Swapping residues in a nanobody against a bacterial DUF2344 protein

The target is a DUF2344 domain-containing protein from bacteria, possibly just one domain of it: MGQVKYTYRFDFAKGGPSIYISHLDLLRLLGRAARRAELPVVLTEGFHPRMKIKLFRAVKLGVEADCETGEIVLKERRNENDIRKSWQKELPAGIVIQRLTFIP

The binder began as this nanobody, numbered sequentially rather than by an antibody scheme: QVKLQQSGGGLVQPGGSLRLSCAASESITAFNTMGWYRQAPGNQRELVATIDIFGRTKYADSVKGRFTISRDNAKNTVYLQMNNLEPGDTAVYYCNLGRYLGGKPVGEYWGQGTQVTVSS

Folding the sequences together gives this model.
């Protein structure tokens, strides 16, 4: 049987103390924070699996971004506010998860 | 629909202080802009103070050094501390929270207003 996947869109901001984080470093940081938050993120297939987290737009080093969106894919349905709170707890200052929305 | 409940305000003598509160019905982290406006009778509504999602503040020149905007994410509340009040600060004060998506405003919400009166 195929694995059920639960996609959430999230809105986020990068700035303040985190203004000098590059796009790739931000993706890595988001993934590590999701793991520390014990979010059941779906992994990509292959020899080097990566967490299924994507940003809809590249976030540039040294540039503030406060209207950005991304997607995170979980193996289990979870309450949107619980995801936001637990994920935010593991993120540094200047990376703000503004809201999450389940995408049916 | 997001609801904003204001509290605080009232009558105070010149030189006095008041603290205004604006409690939101959902998390204030969902808003890109948060601010206070005021309107005296017969006048246009004017910006008093703003705070952005990173905590940076801006103030109207007339209130700089006297007013402080702040927020408490755990309580979903935005505050305006008003010190050294002057008769010219007399107005109805409104909190305003705004949300943008893709750079366009998609939501703007106003509190019900709180009267502040500075008089001897």
């Amino acid at each position: 049987m195929g694995q059920v996947k639960y996609t959430y869109r999230f809105d986020f901001a990068k700035g303040g103390p985190s203004i000098y984080i590059s796009h790739l470093d931000l993706l890595r940081l988001l993934g590590r924070a999701a793991r520390r938050a014990e979010l059941p993120v779906v992994l990509t297939e292959g020899f080097h699996p990566r967490m299924k987290i994507k940003l809809f737009r590249a976030v540039k080093l040294g540039v503030e971004a406060d209207c950005e969106t991304g997607e995170i894919v979980l193996k289990e349905r979870r309450n949107e506010n619980d995801i936001r709170k637990s994920w935010q707890k593991e993120l540094p200052a200047g990376i703000v998860i503004q809201r999450l929305t389940f995408i049916p | 629909q997001v609801k904003l409940q204001q509290s605080g305000g009232g009558l105070v003598q010149p030189g006095g202080s008041l603290r205004l509160s604006c409690a939101a019905s959902e998390s204030i982290t969902a808003f890109n802009t948060m601010g206070w406006y005021r309107q005296a009778p017969g006048n246009q509504r004017e910006l008093v103070a703003t705070i952005d999602i990173f905590g940076r503040t801006k103030y109207a020149d007339s209130v700089k050094g006297r007013f402080t905007i702040s927020r408490d994410n755990a309580k979903n509340t935005v505050y305006l501390q008003m010190n050294n009040l002057e008769p010219g600060d007399t107005a109805v004060y409104y909190c305003n929270l705004g949300r943008y998506l893709g750079g366009k405003p998609v939501g703007e919400y106003w509190g019900q207003g709180t009267q502040v009166t500075v008089s001897s």

All the structures and binding outcomes here came from computation, and none was measured.

The first step swapped the binder's Asn32 to His in CDR1 and Arg56 to Ile in CDR2, and the variant ranked worse than the starting design. Neither molecule could be placed on the target with confidence, so there were no reliable contacts to explain the difference. The starting design remained the baseline, the design on which the next swaps were made.

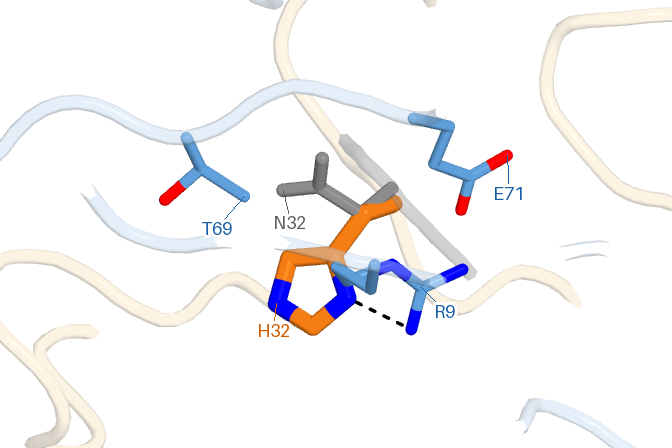
Asn32 to His near the target's Arg9, Thr69 and Glu71, with the old binder laid onto the new pose, the old side chain gray, the new one orange and target residues blue. The close-ups each come from a single predicted structure, whose polar contacts are dashed; the discussion ignores those that don't recur across predictions.

Swapping Val106 to Ile and Gly107 to Glu, both in CDR3, was predicted to boost binding greatly. The nanobody now had a credible pose, in which Glu107 formed a salt bridge with the target's Arg99, a strand residue, while Ile106 only grazed the target's Cys67. Adding a carboxylate opposite an arginine was the likelier source of the gain, though the swaps were not tested apart. Both entered the baseline.

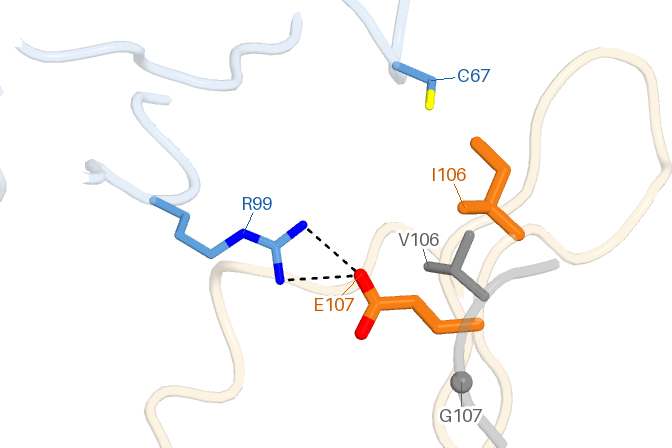
Gly107 to Glu and Val106 to Ile, with the target's Cys67 and Arg99.

Next, Thr29 to Asp in CDR1 gave a predicted loss. The threonine had rested against the target's Gln98 and hydrogen bonded to its backbone. Aspartate still touched Gln98 and made a salt bridge with Arg84 on a target helix, but the hydrogen bond vanished, as did a backbone-to-backbone bond between the binder's Ala30 and Gln98. In this baseline, the new charge pair apparently did not make up for the looser hold on the strand.

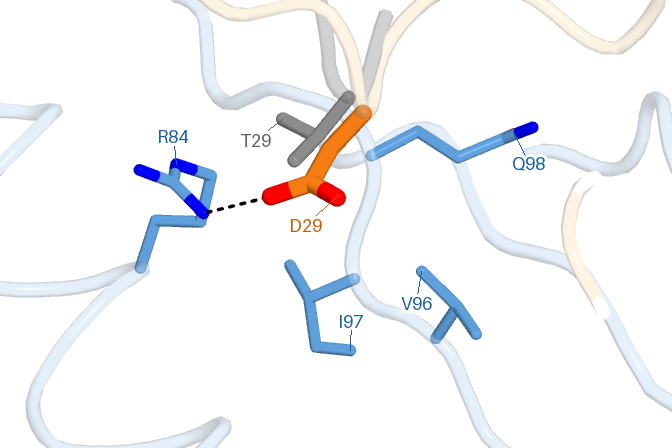
Thr29 to Asp, with the target's Arg84, Val96, Ile97 and Gln98.

Ala30 to Thr in CDR1, together with Tyr100 to Trp in CDR3, ranked far worse. Threonine lay against the target's Arg99 as alanine had, but lacked the backbone bond to Gln98. Tyr100 had brushed the target's Asp66 and Cys67, and the larger tryptophan brushed only Cys67. The extra bulk seemed to buy nothing, and the pair was dropped.

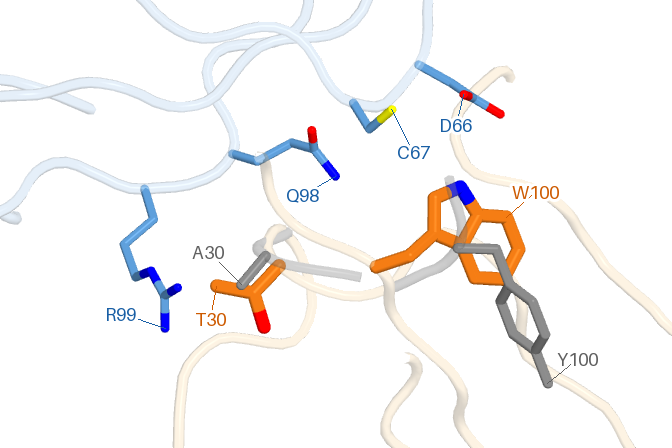
Ala30 to Thr and Tyr100 to Trp, with the target's Asp66, Cys67, Gln98 and Arg99.

With Thr29 to Asn, the nanobody was predicted to bind much more weakly. Asparagine made only faint contact with the target's Arg84 and Gln98. It gave up threonine's bond to the Gln98 backbone and, being neutral, offered no salt bridge in exchange, which may be why it fared more poorly than aspartate.

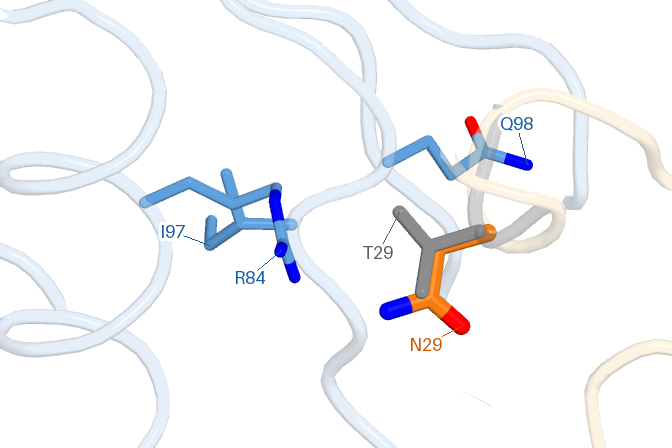
Thr29 to Asn, with the target's Arg84, Ile97 and Gln98.

The following step paired Phe31 to Trp in CDR1 with Ile53 to Asn in CDR2, for a large predicted loss. The variant had no dependable pose. Phe31 had only skimmed the target's Gln98, whereas Ile53 had sat against Val96. A polar amide is a poor partner for a valine, although the bigger ring at 31 could also have been responsible.

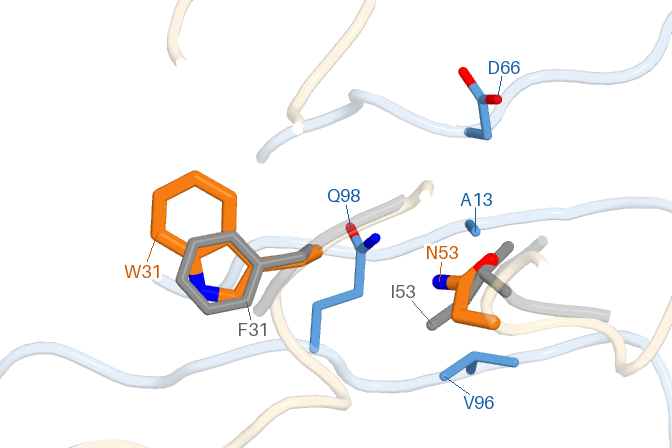
Ile53 to Asn and Phe31 to Trp, with the variant laid onto the earlier design's pose near the target's Ala13, Asp66, Val96 and Gln98.

Ser27 to Pro in CDR1 was far inferior by the score, and it too left the pose uncertain. The serine's slight contact with the target's Arg84 hardly explained so large a drop. Proline restricts the backbone and lacks an amide hydrogen, so it may have disturbed the shape of the loop.

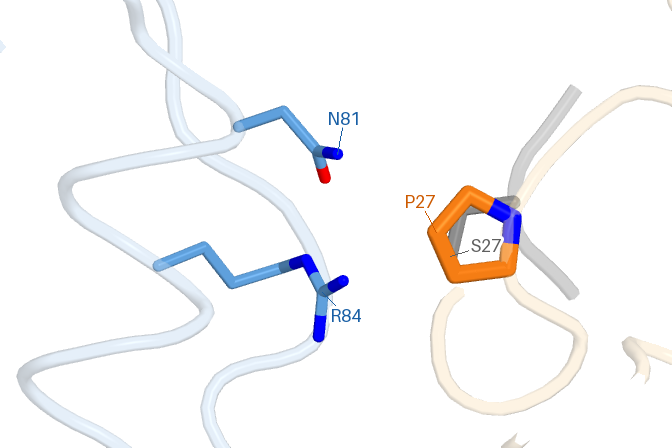
Ser27 to Pro, with the target's Asn81 and Arg84.

Tyr100 to Thr and Leu101 to Ser, side by side in CDR3, were predicted to make the nanobody bind more tightly. Where tyrosine had brushed the target's Asp66, threonine hydrogen bonded to it, and the backbone of the binder's Gly102 did so too. Serine gave up leucine's close fit against Cys67 for a light touch on that residue and Asp66. Small polar side chains plausibly let CDR3 settle around the carboxylate.

CDR1 contacts shifted as well. Glu26 gained a salt bridge with the target's Arg99, Thr29 moved its hydrogen bond from the Gln98 backbone to Arg84, and Asn32 lost a hydrogen bond and close contact with Asp66. This design became the baseline.

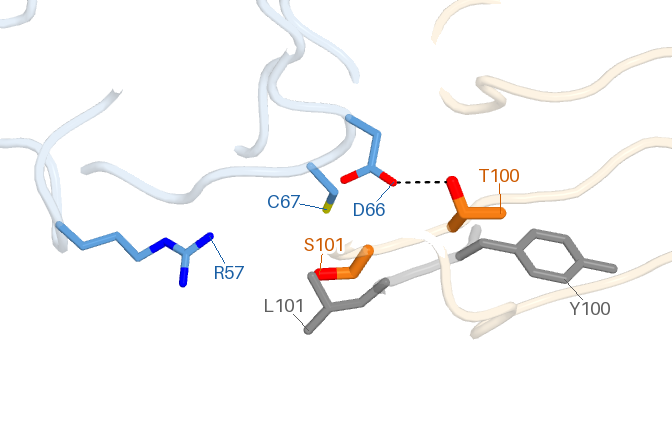
Leu101 to Ser and Tyr100 to Thr, with the target's Arg57, Asp66 and Cys67.

On this baseline, Thr29 to Asp ranked about the same and was not kept. A hydrogen bond to the target's Arg84 became a salt bridge, and the aspartate also lay against Val96. The swap that had earlier been a predicted loss was now neutral, perhaps because it amounted to trading one polar link to Arg84 for another.

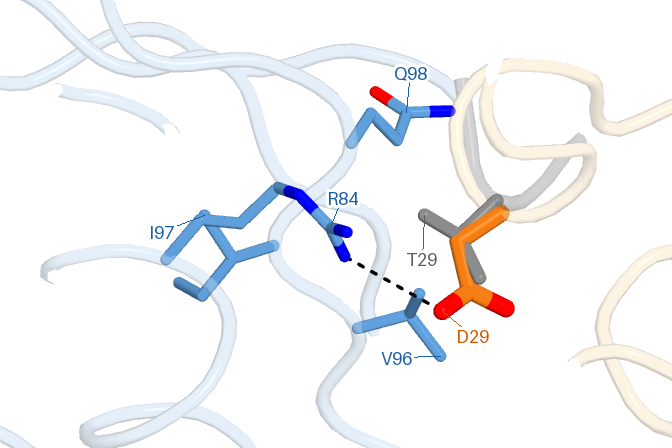
Thr29 to Asp, with the target's Arg84, Val96, Ile97 and Gln98.

Glu108 to Gln in CDR3 left predicted binding essentially unchanged. Neither side chain stayed in contact with the target, so this charge, unlike that of neighboring Glu107, had no partner to lose. The baseline stood.

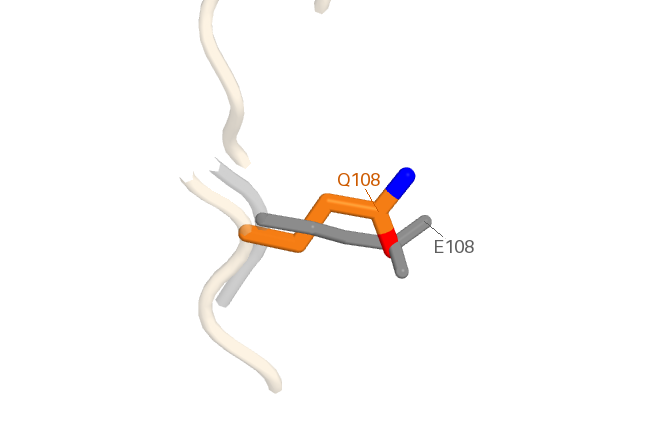
Glu108 to Gln, with no target residue close enough to draw.

Swapping the binder's Glu26 to Asn in CDR1 and its Arg99 to His in CDR3 was predicted to diminish binding sharply, and the pose became unreliable. Glu26 had formed a salt bridge with the target's Arg99. The binder's own Arg99 had formed one with the target's Asp11, despite lying near the positive charge of the target's Arg99. Asparagine is neutral and histidine mostly so, which suggested that one or both charge pairs mattered.

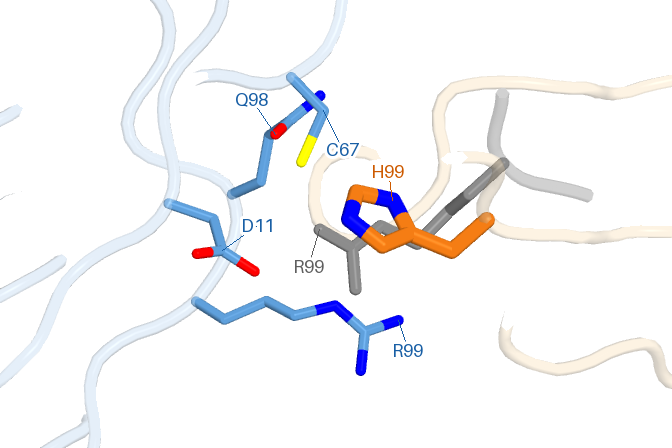
The binder's Arg99 to His, with the target's Asp11, Cys67, Gln98 and Arg99.

Thr29 to Asn, this time with Gly102 to Leu in CDR3, ranked worse. Asparagine leaned on the target's Val96 but lacked the hydrogen bond to Arg84. Leucine found no lasting contact, and the target's Asp66 lost its bonds to Thr100 and the backbone at 102 and 103. The binder's Phe54 also slid from Val96 toward Glu64. New contacts from the binder's Asn32 to Asp66 and its Arg99 to Asp11 seemed poor compensation for a turn that may depend on glycine's flexibility.

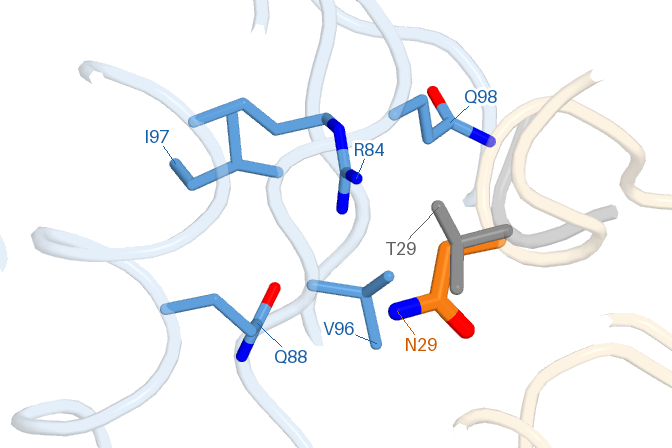
Thr29 to Asn, with the target's Arg84, Gln88, Val96, Ile97 and Gln98.

Phe54 to Val in CDR2, combined with Gly102 to Val, produced a large predicted loss and no trustworthy pose. The phenyl ring had covered the target's Ala13, Lys14, Gly15, Gly94 and Val96, a patch that valine is probably too small to span. A branched side chain at 102 could also have upset the backbone bond to Asp66, so neither swap could be singled out.

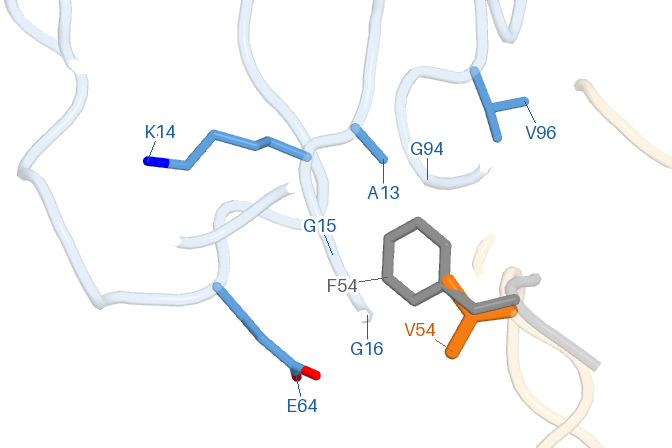
Phe54 to Val, with the target's Ala13, Lys14, Gly15, Gly16, Glu64, Gly94 and Val96.

Ile53 to Pro and the binder's Arg99 to Ser ranked far worse, again with the placement in doubt. Isoleucine had nestled against the target's Ala13, Val96 and Gln98, and proline offered less reach and a stiffer backbone. Serine could not replace the salt bridge to Asp11. Any relief from separating the binder's and target's positive charges was apparently outweighed.

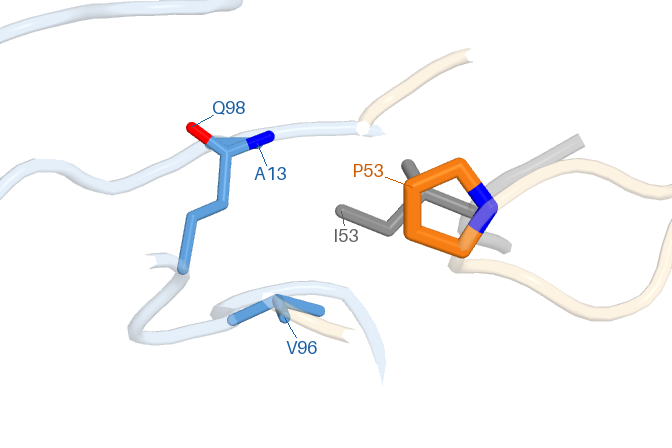
Ile53 to Pro, with the target's Ala13, Val96 and Gln98.

Thr29 to Ala with Thr100 to Val was inferior by the score. Each swap removed a hydroxyl, and the hydrogen bonds to the target's Arg84 and Asp66 went with them, leaving only glancing contacts. The backbone bonds from Gly102 and Gly103 to Asp66 disappeared too, and Phe54 shifted from Val96 to Glu64. Since valine is nearly the same shape as threonine, this hinted that position 100 needed the hydroxyl as well as a small size.

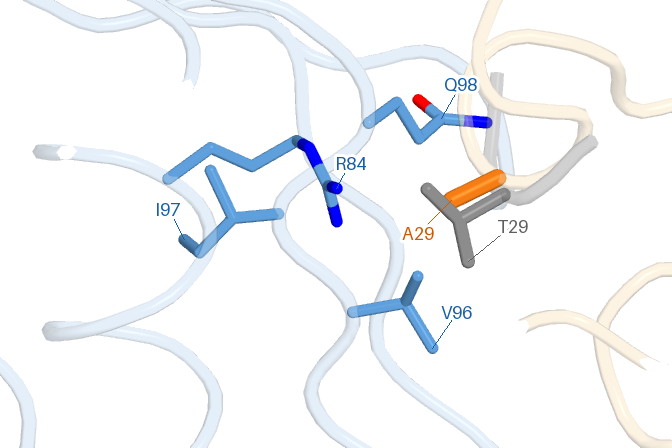
Thr29 to Ala, with the target's Arg84, Val96, Ile97 and Gln98.

A triple swap of Thr29 to Phe, Thr100 to Tyr and Glu107 to Asp was predicted to bind far more weakly. Asp107 preserved the salt bridge with the target's Arg99, but Glu26 lost its own. Phe29 lay on Val96 and Gln98 with no bond to Arg84, and neither Tyr100 nor Gly102 hydrogen bonded to Asp66. Asn32 and Phe54 moved against Asp66, with Phe54 also leaving Val96 for Glu64. The added surface contact did not appear to replace the polar links.

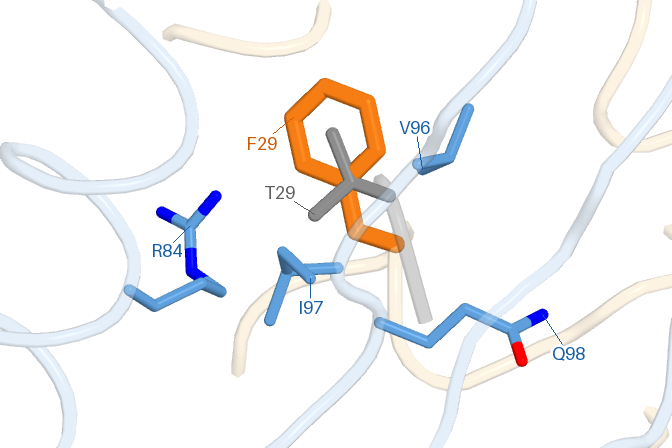
Thr29 to Phe, with the target's Arg84, Val96, Ile97 and Gln98.

Ser27 to Arg and Phe31 to Val, both in CDR1, brought a steep predicted loss. Arg27 hydrogen bonded to the target's Gln98 backbone but pressed against Arg84, putting positive charges together. Position 31 stayed marginal, grazing Gln98 instead of the target's Arg99. Thr29 lost its bond to Arg84, Ala30 its contact with the target's Arg99, and Gly102 its bond to Asp66. Repulsion was a plausible cause, though the smaller residue at 31 may have contributed. The baseline was unchanged.

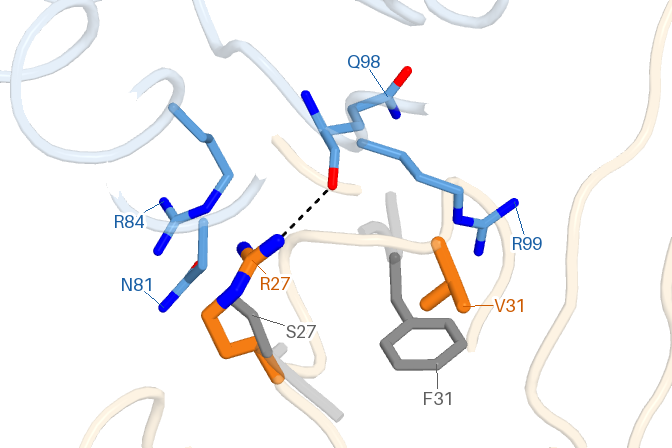
Ser27 to Arg and Phe31 to Val, with the target's Asn81, Arg84, Gln98 and Arg99.

Ile28 to Leu in CDR1 gave a predicted gain. Neither residue made a persistent contact with the target, so the effect was probably indirect. Neighboring Thr29 kept its bond to Arg84, regained the one to the Gln98 backbone and settled against Val96, while the binder's Arg99 came to rest against the target's Arg99. Moving the side chain's branch point may have let the loop seat better. Leu28 joined the baseline.

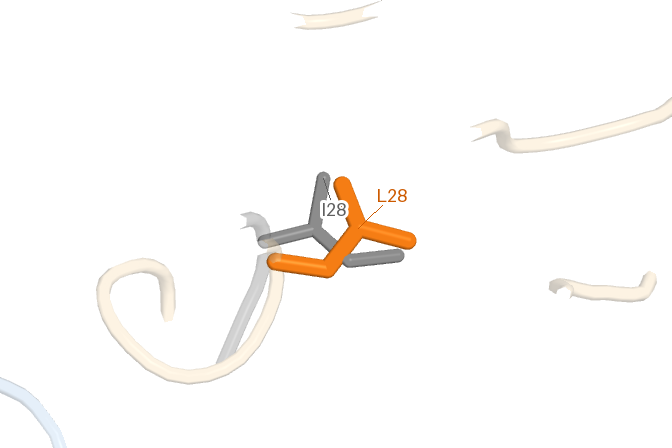
Ile28 to Leu, with no target residue close enough to draw.

Thr29 to Asp, made along with Gly98 to His and Glu108 to Gln in CDR3, was superior by the score, and all three were kept. Aspartate formed a salt bridge with the target's Arg84 and stayed against Val96, but gave up the bond to the Gln98 backbone. Phe54 added contact with Glu64. The binder's positions 98 and 108 had no stable target contact before or after. Asp29 and Gln108 had each been neutral on an earlier baseline and His98 was never tried alone, so the source of the predicted gain remained unclear.

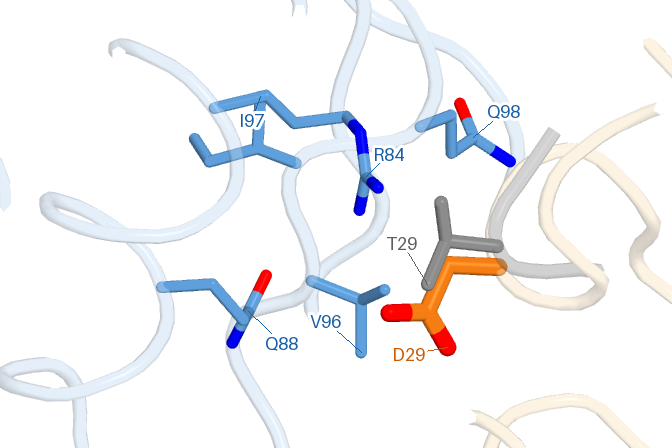
Thr29 to Asp, with the target's Arg84, Gln88, Val96, Ile97 and Gln98.

That design was the best overall, ranking far better than the start and having a confidently predicted interface. It carried Leu28, Asp29, His98, Thr100, Ser101, Ile106, Glu107 and Gln108: QVKLQQSGGGLVQPGGSLRLSCAASESLDAFNTMGWYRQAPGNQRELVATIDIFGRTKYADSVKGRFTISRDNAKNTVYLQMNNLEPGDTAVYYCNLHRTSGGKPIEQYWGQGTQVTVSS

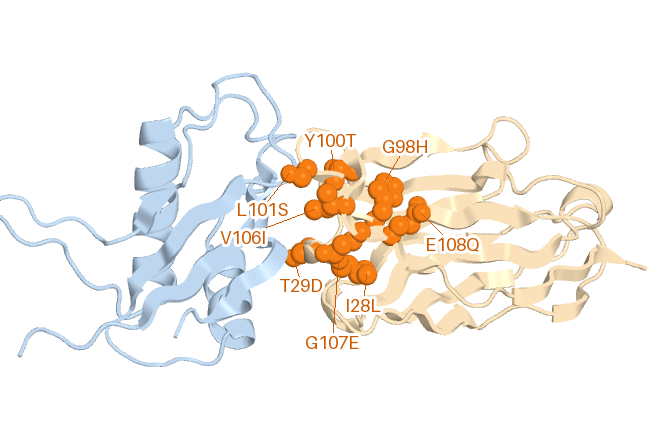
The whole final complex, with the target pale blue, the binder pale orange and the side chains that differ from the start as orange spheres.

The predictions favored a binder that met this target's charges with opposite ones. Glu26 and Glu107 paired with the target's Arg99, the binder's Arg99 with Asp11, and Arg56 with Glu64. The target's Arg84 took a hydrogen bond from Ser27 and a salt bridge from Asp29, though the choice between aspartate and threonine at 29 depended on the rest of the design.

Around the target's Asp66, they favored small hydrogen bond donors: Thr100, the backbones of Gly102 and Gly103, and Asn32 reaching the target's backbone, with Ser101 against Cys67. The main nonpolar contacts came from Ile53 on Val96 and Gln98 and from a broad ring at 54, spanning Ala13 to Gly16, Glu64, Gly94 and Val96. A small Ala30 fitted against the target's Arg99, and leucine was preferred behind the interface at 28.

The predictions argued against proline at the binder's position 27, asparagine at 29 and, in combined swaps, a positive charge beside the target's Arg84. With the same caveat about combined swaps, they also disfavored bulky or purely hydrophobic side chains at 100, replacing Gly102, trimming the nonpolar residues at 53 and 54, and removing the binder's charges at 26 and 99.